Point mutations in a nanobody against a BrnT family toxin

Target, BrnT family toxin (the sequence may be one domain of it): MELEWDETKRQWTLENRQLDFADVAFIDRASLVSEQDTRQDYGEVRFSSFAYLRGRLINFCWTPRAGGMRIFSMRKANDRERKKYQTR

Starting nanobody: DVQLVESGGGLVQPGGSLRLSCAASESISRVPYMAWYRQGPGEQRELVAVIASDGRTNYADSVKGRFTISRDNAKNMVYLLMSNLRPEDTAVYYCNREVWGPWGQGTQVTVSS

Co-folded model of the target and the binder:
Amino acid sequence: MELEWDETKRQWTLENRQLDFADVAFIDRASLVSEQDTRQDYGEVRFSSFAYLRGRLINFCWTPRAGGMRIFSMRKANDRERKKYQTR
Amino acid sequence: DVQLVESGGGLVQPGGSLRLSCAASESISRVPYMAWYRQGPGEQRELVAVIASDGRTNYADSVKGRFTISRDNAKNMVYLLMSNLRPEDTAVYYCNREVWGPWGQGTQVTVSS
Repeated sequence: MELEWDETKRQWTLENRQLDFADVAFIDRASLVSEQDTRQDYGEVRFSSFAYLRGRLINFCWTPRAGGMRIFSMRKANDRERKKYQTR
Repeated sequence: DVQLVESGGGLVQPGGSLRLSCAASESISRVPYMAWYRQGPGEQRELVAVIASDGRTNYADSVKGRFTISRDNAKNMVYLLMSNLRPEDTAVYYCNREVWGPWGQGTQVTVSS
């Protein structure tokens, strides 16, 4: 599986959030929950997903690509999202 | 846990048409998307088409205008209508609800004169 991203966004997220887009490869796939991201008209179908990464629930936004996926953003889940995830 | 079975492949001439089917063992109405992938001889698997749960679609540039993905939630079916087929469309076609797999057996499409 191949991962793609904007390198400037990846470096910003790593520096400011201590999350690396490349670590999507290491999520707990059994924990993955996805929904379509309709917050904007992106010109393509995009998804927002929650999954555990090394014991922490994270969110990432992405779209399918030929060899895998392109990552647009990555962040830690907030308290409300963790509670919602746990009761899903 | 969901089993996906691809069918409908075959041998066709250039310019021909085929409709591929993907039968799901469970309801697909709540999955966030279904997708078709293909893998040509000696090539990596590539995305062909995506259909989201709300019906919005996305296509690889190489198939836009020729292929149409659709779904029938009542029958738990996803389809890929392929038109104006070219030799480069020759591949094993797979349907999937996740990028990570697991992958089924696929269905072979061969476009040859």

The binding results below are computational estimates based on predicted structures and interfaces; none has been measured. Residues are numbered sequentially along each chain as shown, and "the parent sequence" means the best design so far.

1. The first trial introduces Y33R/T57N/V99A into the starting nanobody. The binder bearing these mutations is predicted to underperform the parent sequence, which is kept. In the parent, Y33 in CDR1 lies against target F47 and W62, and V99 in CDR3 contacts target M1, W62, G68 and M69; T57 in CDR2 has only a marginal contact with V45. The variant yields no reliable predicted complex, so its new contacts are unknown. A plausible reason is that arginine puts a charge, and alanine a smaller side chain, where the target offers mostly hydrophobic surface. The three effects cannot be separated.

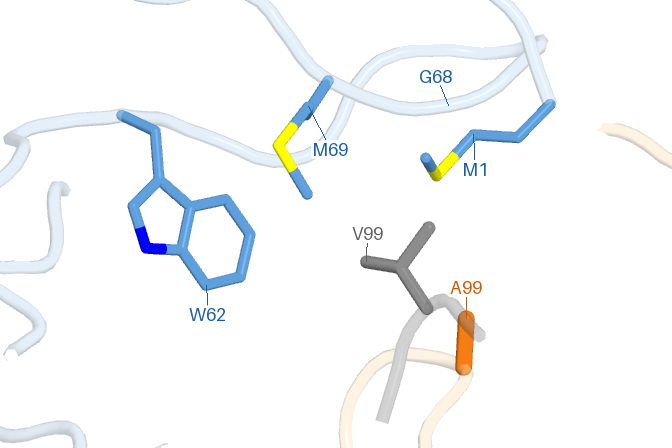
Close-up of V99A laid onto the earlier design's pose, with the old side chain in gray, the new one in orange and target residues M1, W62, G68 and M69 in blue. Each close-up shows one of several predicted models, with close polar atoms joined by dashes; the discussion ignores those that don't recur across predictions.

2. The second trial makes a single CDR2 mutation, A52H. When A52H is introduced into the parent sequence, binding to the target is predicted to weaken, and A52 stays. In the parent, this alanine only grazes target Q36 and V45, so little is lost by removing it. The larger, polar histidine perhaps does not fit the existing arrangement, but the model gives no dependable placement for it and the contacts do not explain the result.

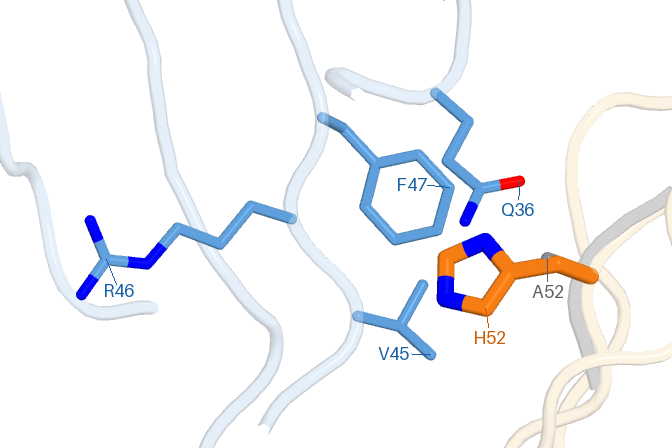
Close-up of A52H laid onto the earlier design's pose, with target residues Q36, V45, R46 and F47.

3. The third trial combines the same histidine with two more CDR2 mutations, as A52H/D54T/R56K. With A52H/D54T/R56K, predicted binding improves over the parent sequence, and all three mutations are carried forward. A52, D54 and R56 had only slight contacts with the target. Now H52 sits against target E44 and P64 and its side chain hydrogen-bonds to the backbone of V45; the T54 side chain hydrogen-bonds to the backbone of G43 and also touches E44; K56 rests against G43. The binder also shifts on the target, and Y33 loses W62 while N58 gains R65. The likely reason is that CDR2 gains polar contacts along the target's 43–45 loop. Histidine alone does not achieve this in trial 2, but the credit cannot be divided between T54 and K56.

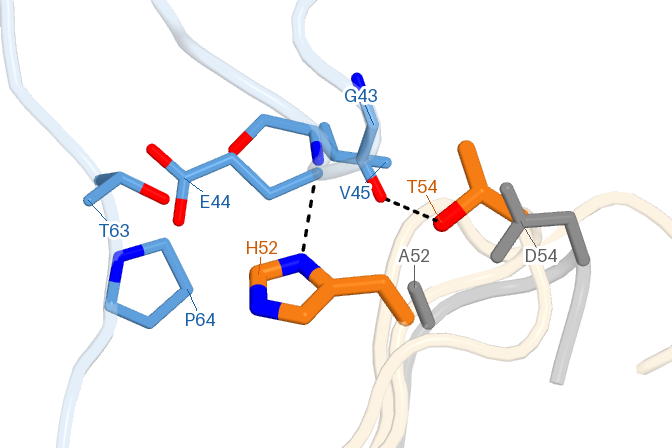
Close-up of A52H/D54T, with the old binder laid onto the new pose and target residues G43, E44, V45, T63 and P64.

4. The fourth trial joins a CDR1 mutation to one in CDR3, P32I/W100T. The binder bearing P32I/W100T is predicted to fall far below the parent sequence, which is unchanged. P32 touches target V45 and F47, while W100 contacts M1, R29, L32, W62 and M69. No trustworthy pose is available for the variant. Threonine is much smaller than tryptophan and has no aromatic ring, so it probably cannot fill the same hydrophobic space; what isoleucine contributes at position 32 remains hidden by the pairing.

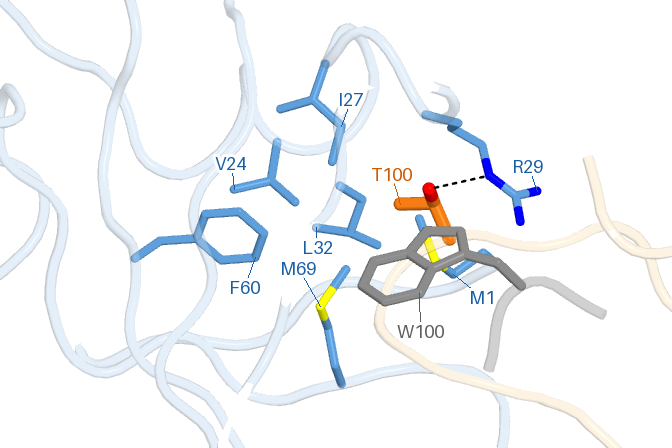
Close-up of W100T, with target residues M1, V24, I27, R29, L32, F60 and M69.

5. The fifth trial changes one CDR2 residue, N58D. When N58D is introduced into the parent sequence, binding to the target is predicted to improve, and D58 is carried forward. N58 lies against target R65 and its side chain hydrogen-bonds to the backbone of A66. D58 keeps that hydrogen bond, though the packing against R65 is no longer listed. Elsewhere, Y33 regains W62 and K56 forms a salt bridge with target E44. Asparagine and aspartate are nearly the same size, so the gain probably reflects the negative charge, which suits a site beside the positively charged R65.

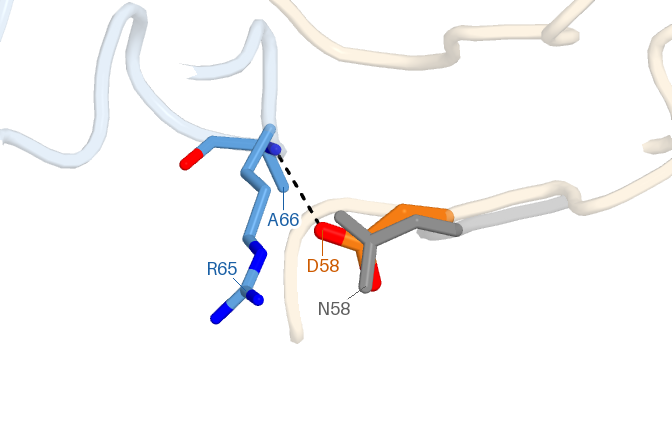
Close-up of N58D, with target residues R65 and A66.

6. The sixth trial returns to that position with D58S. With D58S, predicted binding deteriorates sharply versus the parent sequence, and D58 is retained. The aspartate's recorded contact is its side-chain hydrogen bond to the backbone of target A66; for serine, the prediction offers no pose firm enough to read. Serine is polar too, but it is shorter and uncharged, so it probably cannot replace aspartate here. As a single mutation, this trial ties the loss directly to position 58.

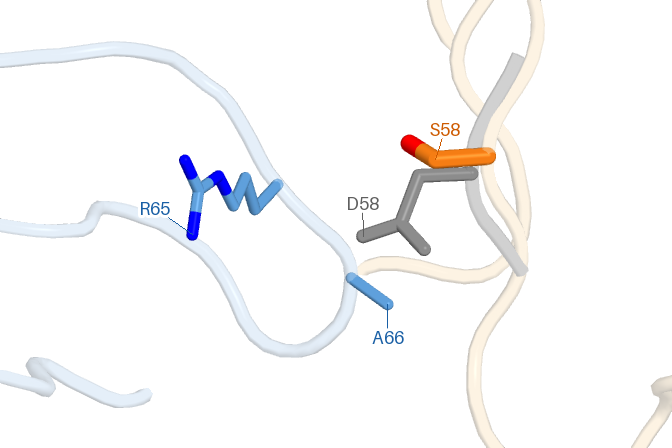
Close-up of D58S laid onto the earlier design's pose, with target residues R65 and A66.

7. The seventh trial tests a large aromatic residue at the same site, D58W. The binder bearing D58W is predicted to do far worse than the parent sequence, so D58 again remains. Tryptophan removes the negative charge and adds a great deal of bulk next to target R65 and A66. Either change could be responsible, and the interface is not modelled clearly enough to choose between them. What the trial does show is that added hydrophobic surface is no substitute for aspartate at this position.

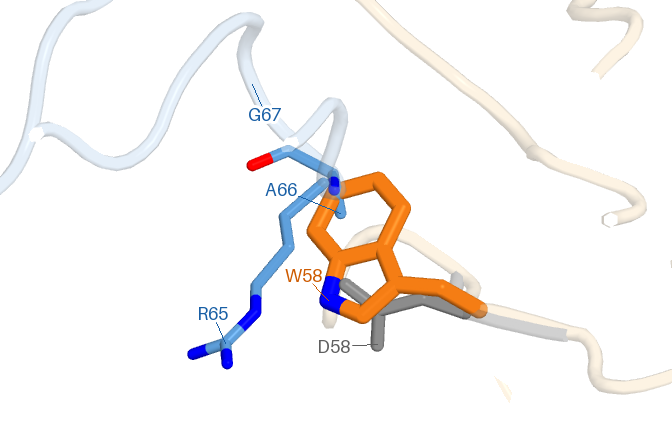
Close-up of D58W laid onto the earlier design's pose, with target residues R65, A66 and G67.

8. The eighth trial alters two CDR1 residues, V31A/Y33F. When V31A/Y33F is introduced into the parent sequence, binding to the target is predicted to improve, and both mutations are carried forward. Residue 31 has no steady contact with the target before or after. Y33 touches target F47, W62 and P64; F33 keeps F47 and P64 but loses W62. Phenylalanine differs from tyrosine only in lacking the hydroxyl, which has no listed hydrogen bond to the target, so the less polar ring may simply suit this hydrophobic patch better. The pair was not split, and a share for V31A cannot be excluded.

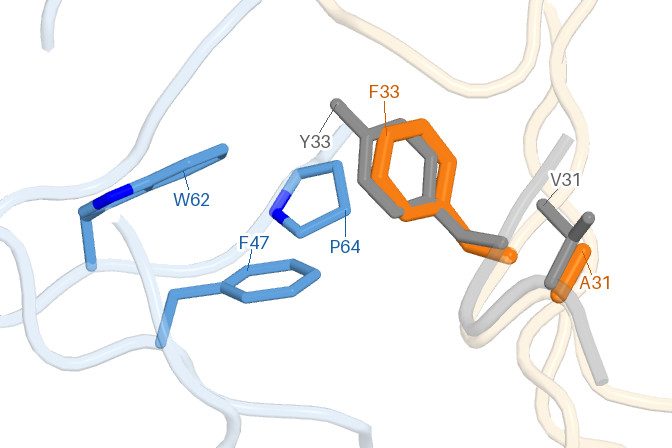
Close-up of Y33F/V31A, with target residues F47, W62 and P64.

9. The ninth trial combines A31V/H52S/T54D. With A31V/H52S/T54D, predicted binding drops far below that of the parent sequence, which stands. H52 now contacts target E44, V45 and P64, and its side chain hydrogen-bonds to the backbone of V45 and P64; T54 keeps its bond to the backbone of G43. How the variant would sit is unresolved. Serine is too small to cover the surface histidine does, and that may account for part of the loss. Reverting residue 31 to valine and placing aspartate near E44 are tested at the same time, so no single cause can be named.

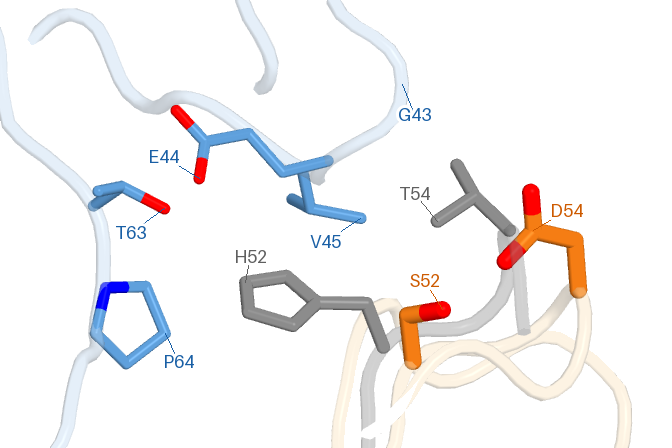
Close-up of H52S/T54D laid onto the earlier design's pose, with target residues G43, E44, V45, T63 and P64.

10. The tenth trial pairs CDR1 and CDR2 mutations, P32T/S53T. The binder bearing P32T/S53T is predicted to perform far worse than the parent sequence, and neither mutation is kept. P32 rests against target Q36, V45 and F47, whereas S53 has only a fleeting contact with V45. Threonine is more polar than proline and may suit V45 and F47 less well. The size of the loss is nevertheless surprising for two modest substitutions, and the available contacts do not fully explain it.

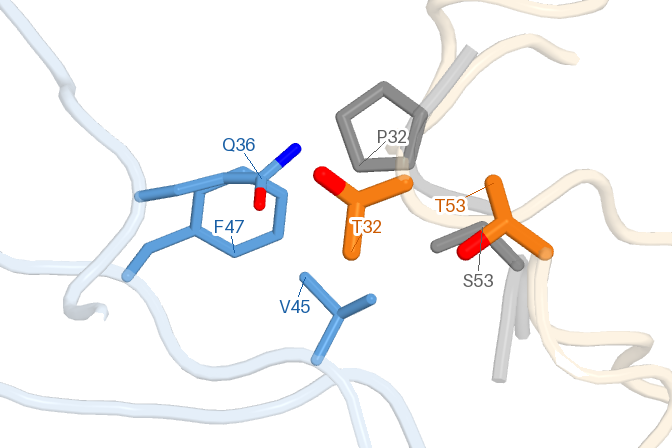
Close-up of P32T/S53T laid onto the earlier design's pose, with target residues Q36, V45 and F47.

11. The eleventh trial makes three CDR2 residues hydrophobic, H52L/S53L/T54V. When H52L/S53L/T54V is introduced into the parent sequence, binding to the target is predicted to weaken greatly, and the parent CDR2 is retained. Leucine and valine side chains cannot form the hydrogen bonds that H52 makes to the backbone of target V45 and P64, or that T54 makes to the backbone of G43. Losing this polar network is the likeliest reason, although the three mutations are not separated.

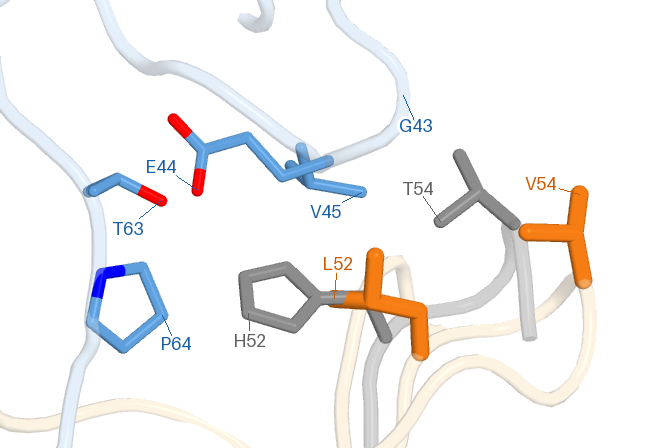
Close-up of H52L/T54V laid onto the earlier design's pose, with target residues G43, E44, V45, T63 and P64.

12. The twelfth trial isolates one of those positions with H52A. With H52A, predicted binding deteriorates heavily versus the parent sequence, and H52 stays. Alanine is too small to maintain the contacts with target E44, V45 and P64, and its side chain cannot hydrogen-bond, which plausibly explains the loss. Alanine was also the starting residue here, and replacing it alone in trial 2 did not help. The value of H52 therefore appears to depend on the residues and binding pose that surround it.

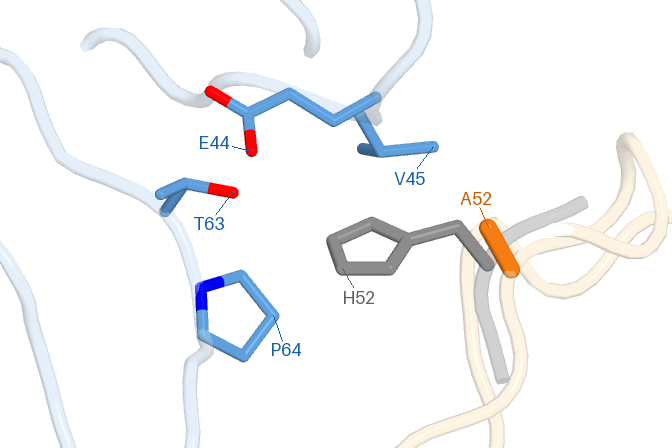
Close-up of H52A laid onto the earlier design's pose, with target residues E44, V45, T63 and P64.

13. The thirteenth trial spans CDR2 and CDR3 with V50L/T54K/W100R. The binder bearing V50L/T54K/W100R is predicted to fall far short of the parent sequence, which is unchanged. V50 touches target P64 and R65, T54 hydrogen-bonds to the backbone of G43, and W100 lies among R29, L32, F60, W62 and M69. Arginine at position 100 would bring a positive charge close to R29 and into largely hydrophobic surroundings, a likely source of trouble. The contributions of V50L and T54K remain unknown.

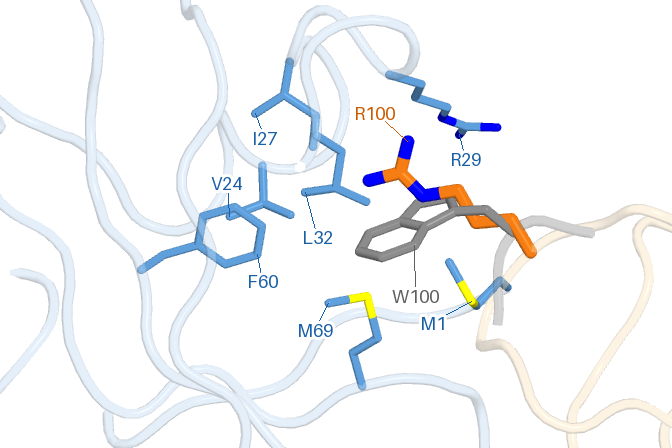
Close-up of W100R laid onto the earlier design's pose, with target residues M1, V24, I27, R29, L32, F60 and M69.

14. The fourteenth trial changes only the CDR3 tryptophan, W100I. When W100I is introduced into the parent sequence, binding to the target is predicted to weaken severely, so W100 remains. Isoleucine is hydrophobic, yet it is smaller and has no aromatic ring. Hydrophobicity alone therefore seems insufficient against target R29, L32, F60, W62 and M69; the breadth of tryptophan probably matters too. This trial isolates the position, which trials 4 and 13 do not.

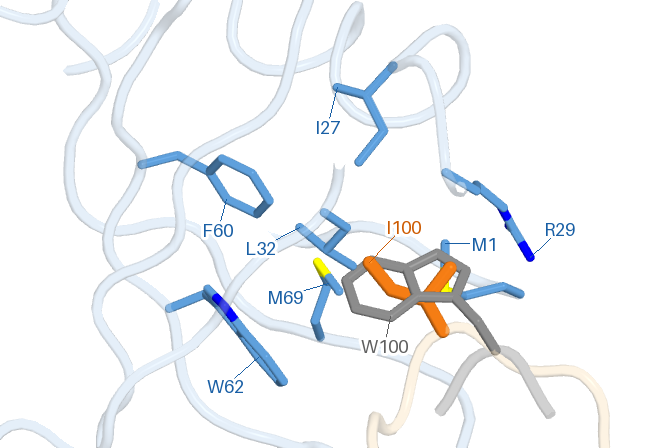
Close-up of W100I, with target residues M1, I27, R29, L32, F60, W62 and M69.

15. The fifteenth trial places two acidic residues in CDR2, T54D/D58E. With T54D/D58E, predicted binding falls far below that of the parent sequence, and T54 and D58 are retained. T54 lies beside target E44, so a negative charge there may be repelled. Glutamate keeps the charge of D58 but is longer, and whether that length harms the contact with A66 cannot be judged from a paired trial.

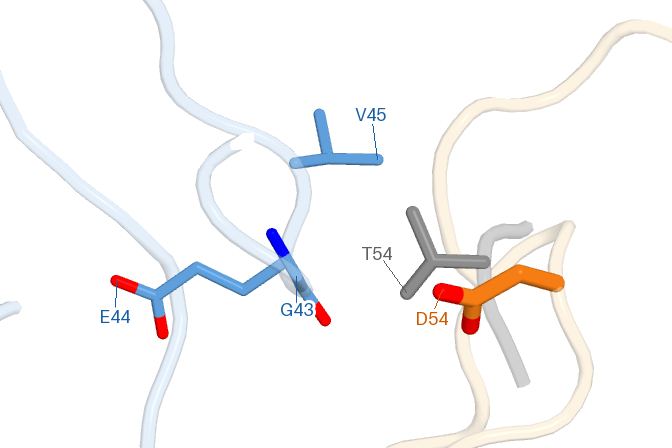
Close-up of T54D laid onto the earlier design's pose, with target residues G43, E44 and V45.

16. The sixteenth trial replaces a charged CDR2 residue, K56T. The binder bearing K56T is predicted to perform about as well as the parent sequence, which is kept. K56 forms a salt bridge with target E44 but also brings its positive charge near R65. T56 gives up the salt bridge, and its side chain instead hydrogen-bonds to the backbone of G43. The two arrangements plausibly offset each other.

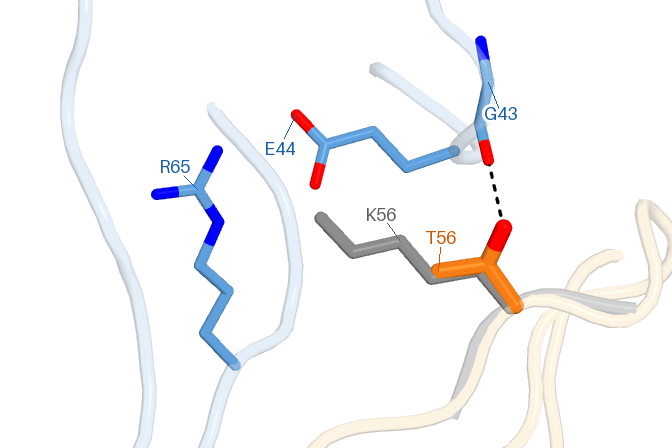
Close-up of K56T, with target residues G43, E44 and R65.

The best design overall is the parent sequence established in trial 8, which carries V31A/Y33F/A52H/D54T/R56K/N58D and is predicted to bind far better than the starting nanobody: DVQLVESGGGLVQPGGSLRLSCAASESISRAPFMAWYRQGPGEQRELVAVIHSTGKTDYADSVKGRFTISRDNAKNMVYLLMSNLRPEDTAVYYCNREVWGPWGQGTQVTVSS

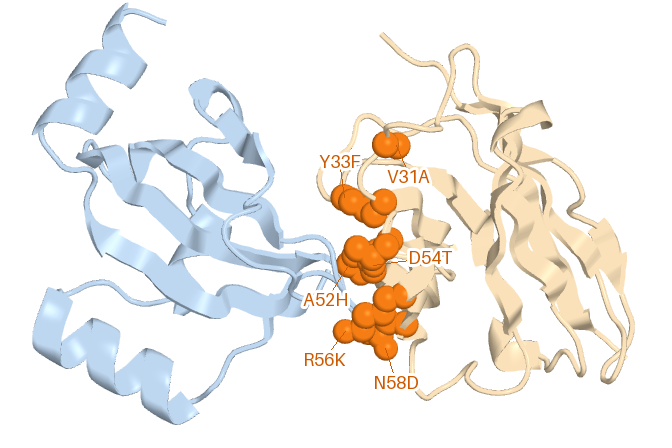
The whole final complex, with the target in pale blue, the binder in pale orange and the side chains that differ from the start as orange spheres.

What this target wants from a binder, as far as the predictions go, is a broad aromatic anchor in CDR3 and a precise polar surface in CDR2. The anchor is W100, set against target R29, L32, F60, W62 and M69. Isoleucine alone is predicted to fail there, and threonine and arginine fail in combinations, so small or charged replacements are best avoided.

In CDR2, position 52 favors histidine, which contacts target E44, V45 and P64, but only once its neighbors suit it. Position 58 favors aspartate beside R65 and A66: asparagine is workable but weaker, serine and tryptophan are strongly disfavored, and glutamate is untested alone. Threonine at position 54 suits the backbone of G43; aspartate, lysine and valine appear only in losing combinations, so the case against each is provisional. Position 56 is more tolerant, accepting lysine or threonine.

In CDR1, the predictions favor a compact P32 near V45 and F47 and an aromatic residue at position 33, with phenylalanine perhaps better than tyrosine. Evidence against the alternatives there comes only from combined mutations. The same caution applies to keeping V50 near P64 and R65, and V99 near M1, W62 and M69.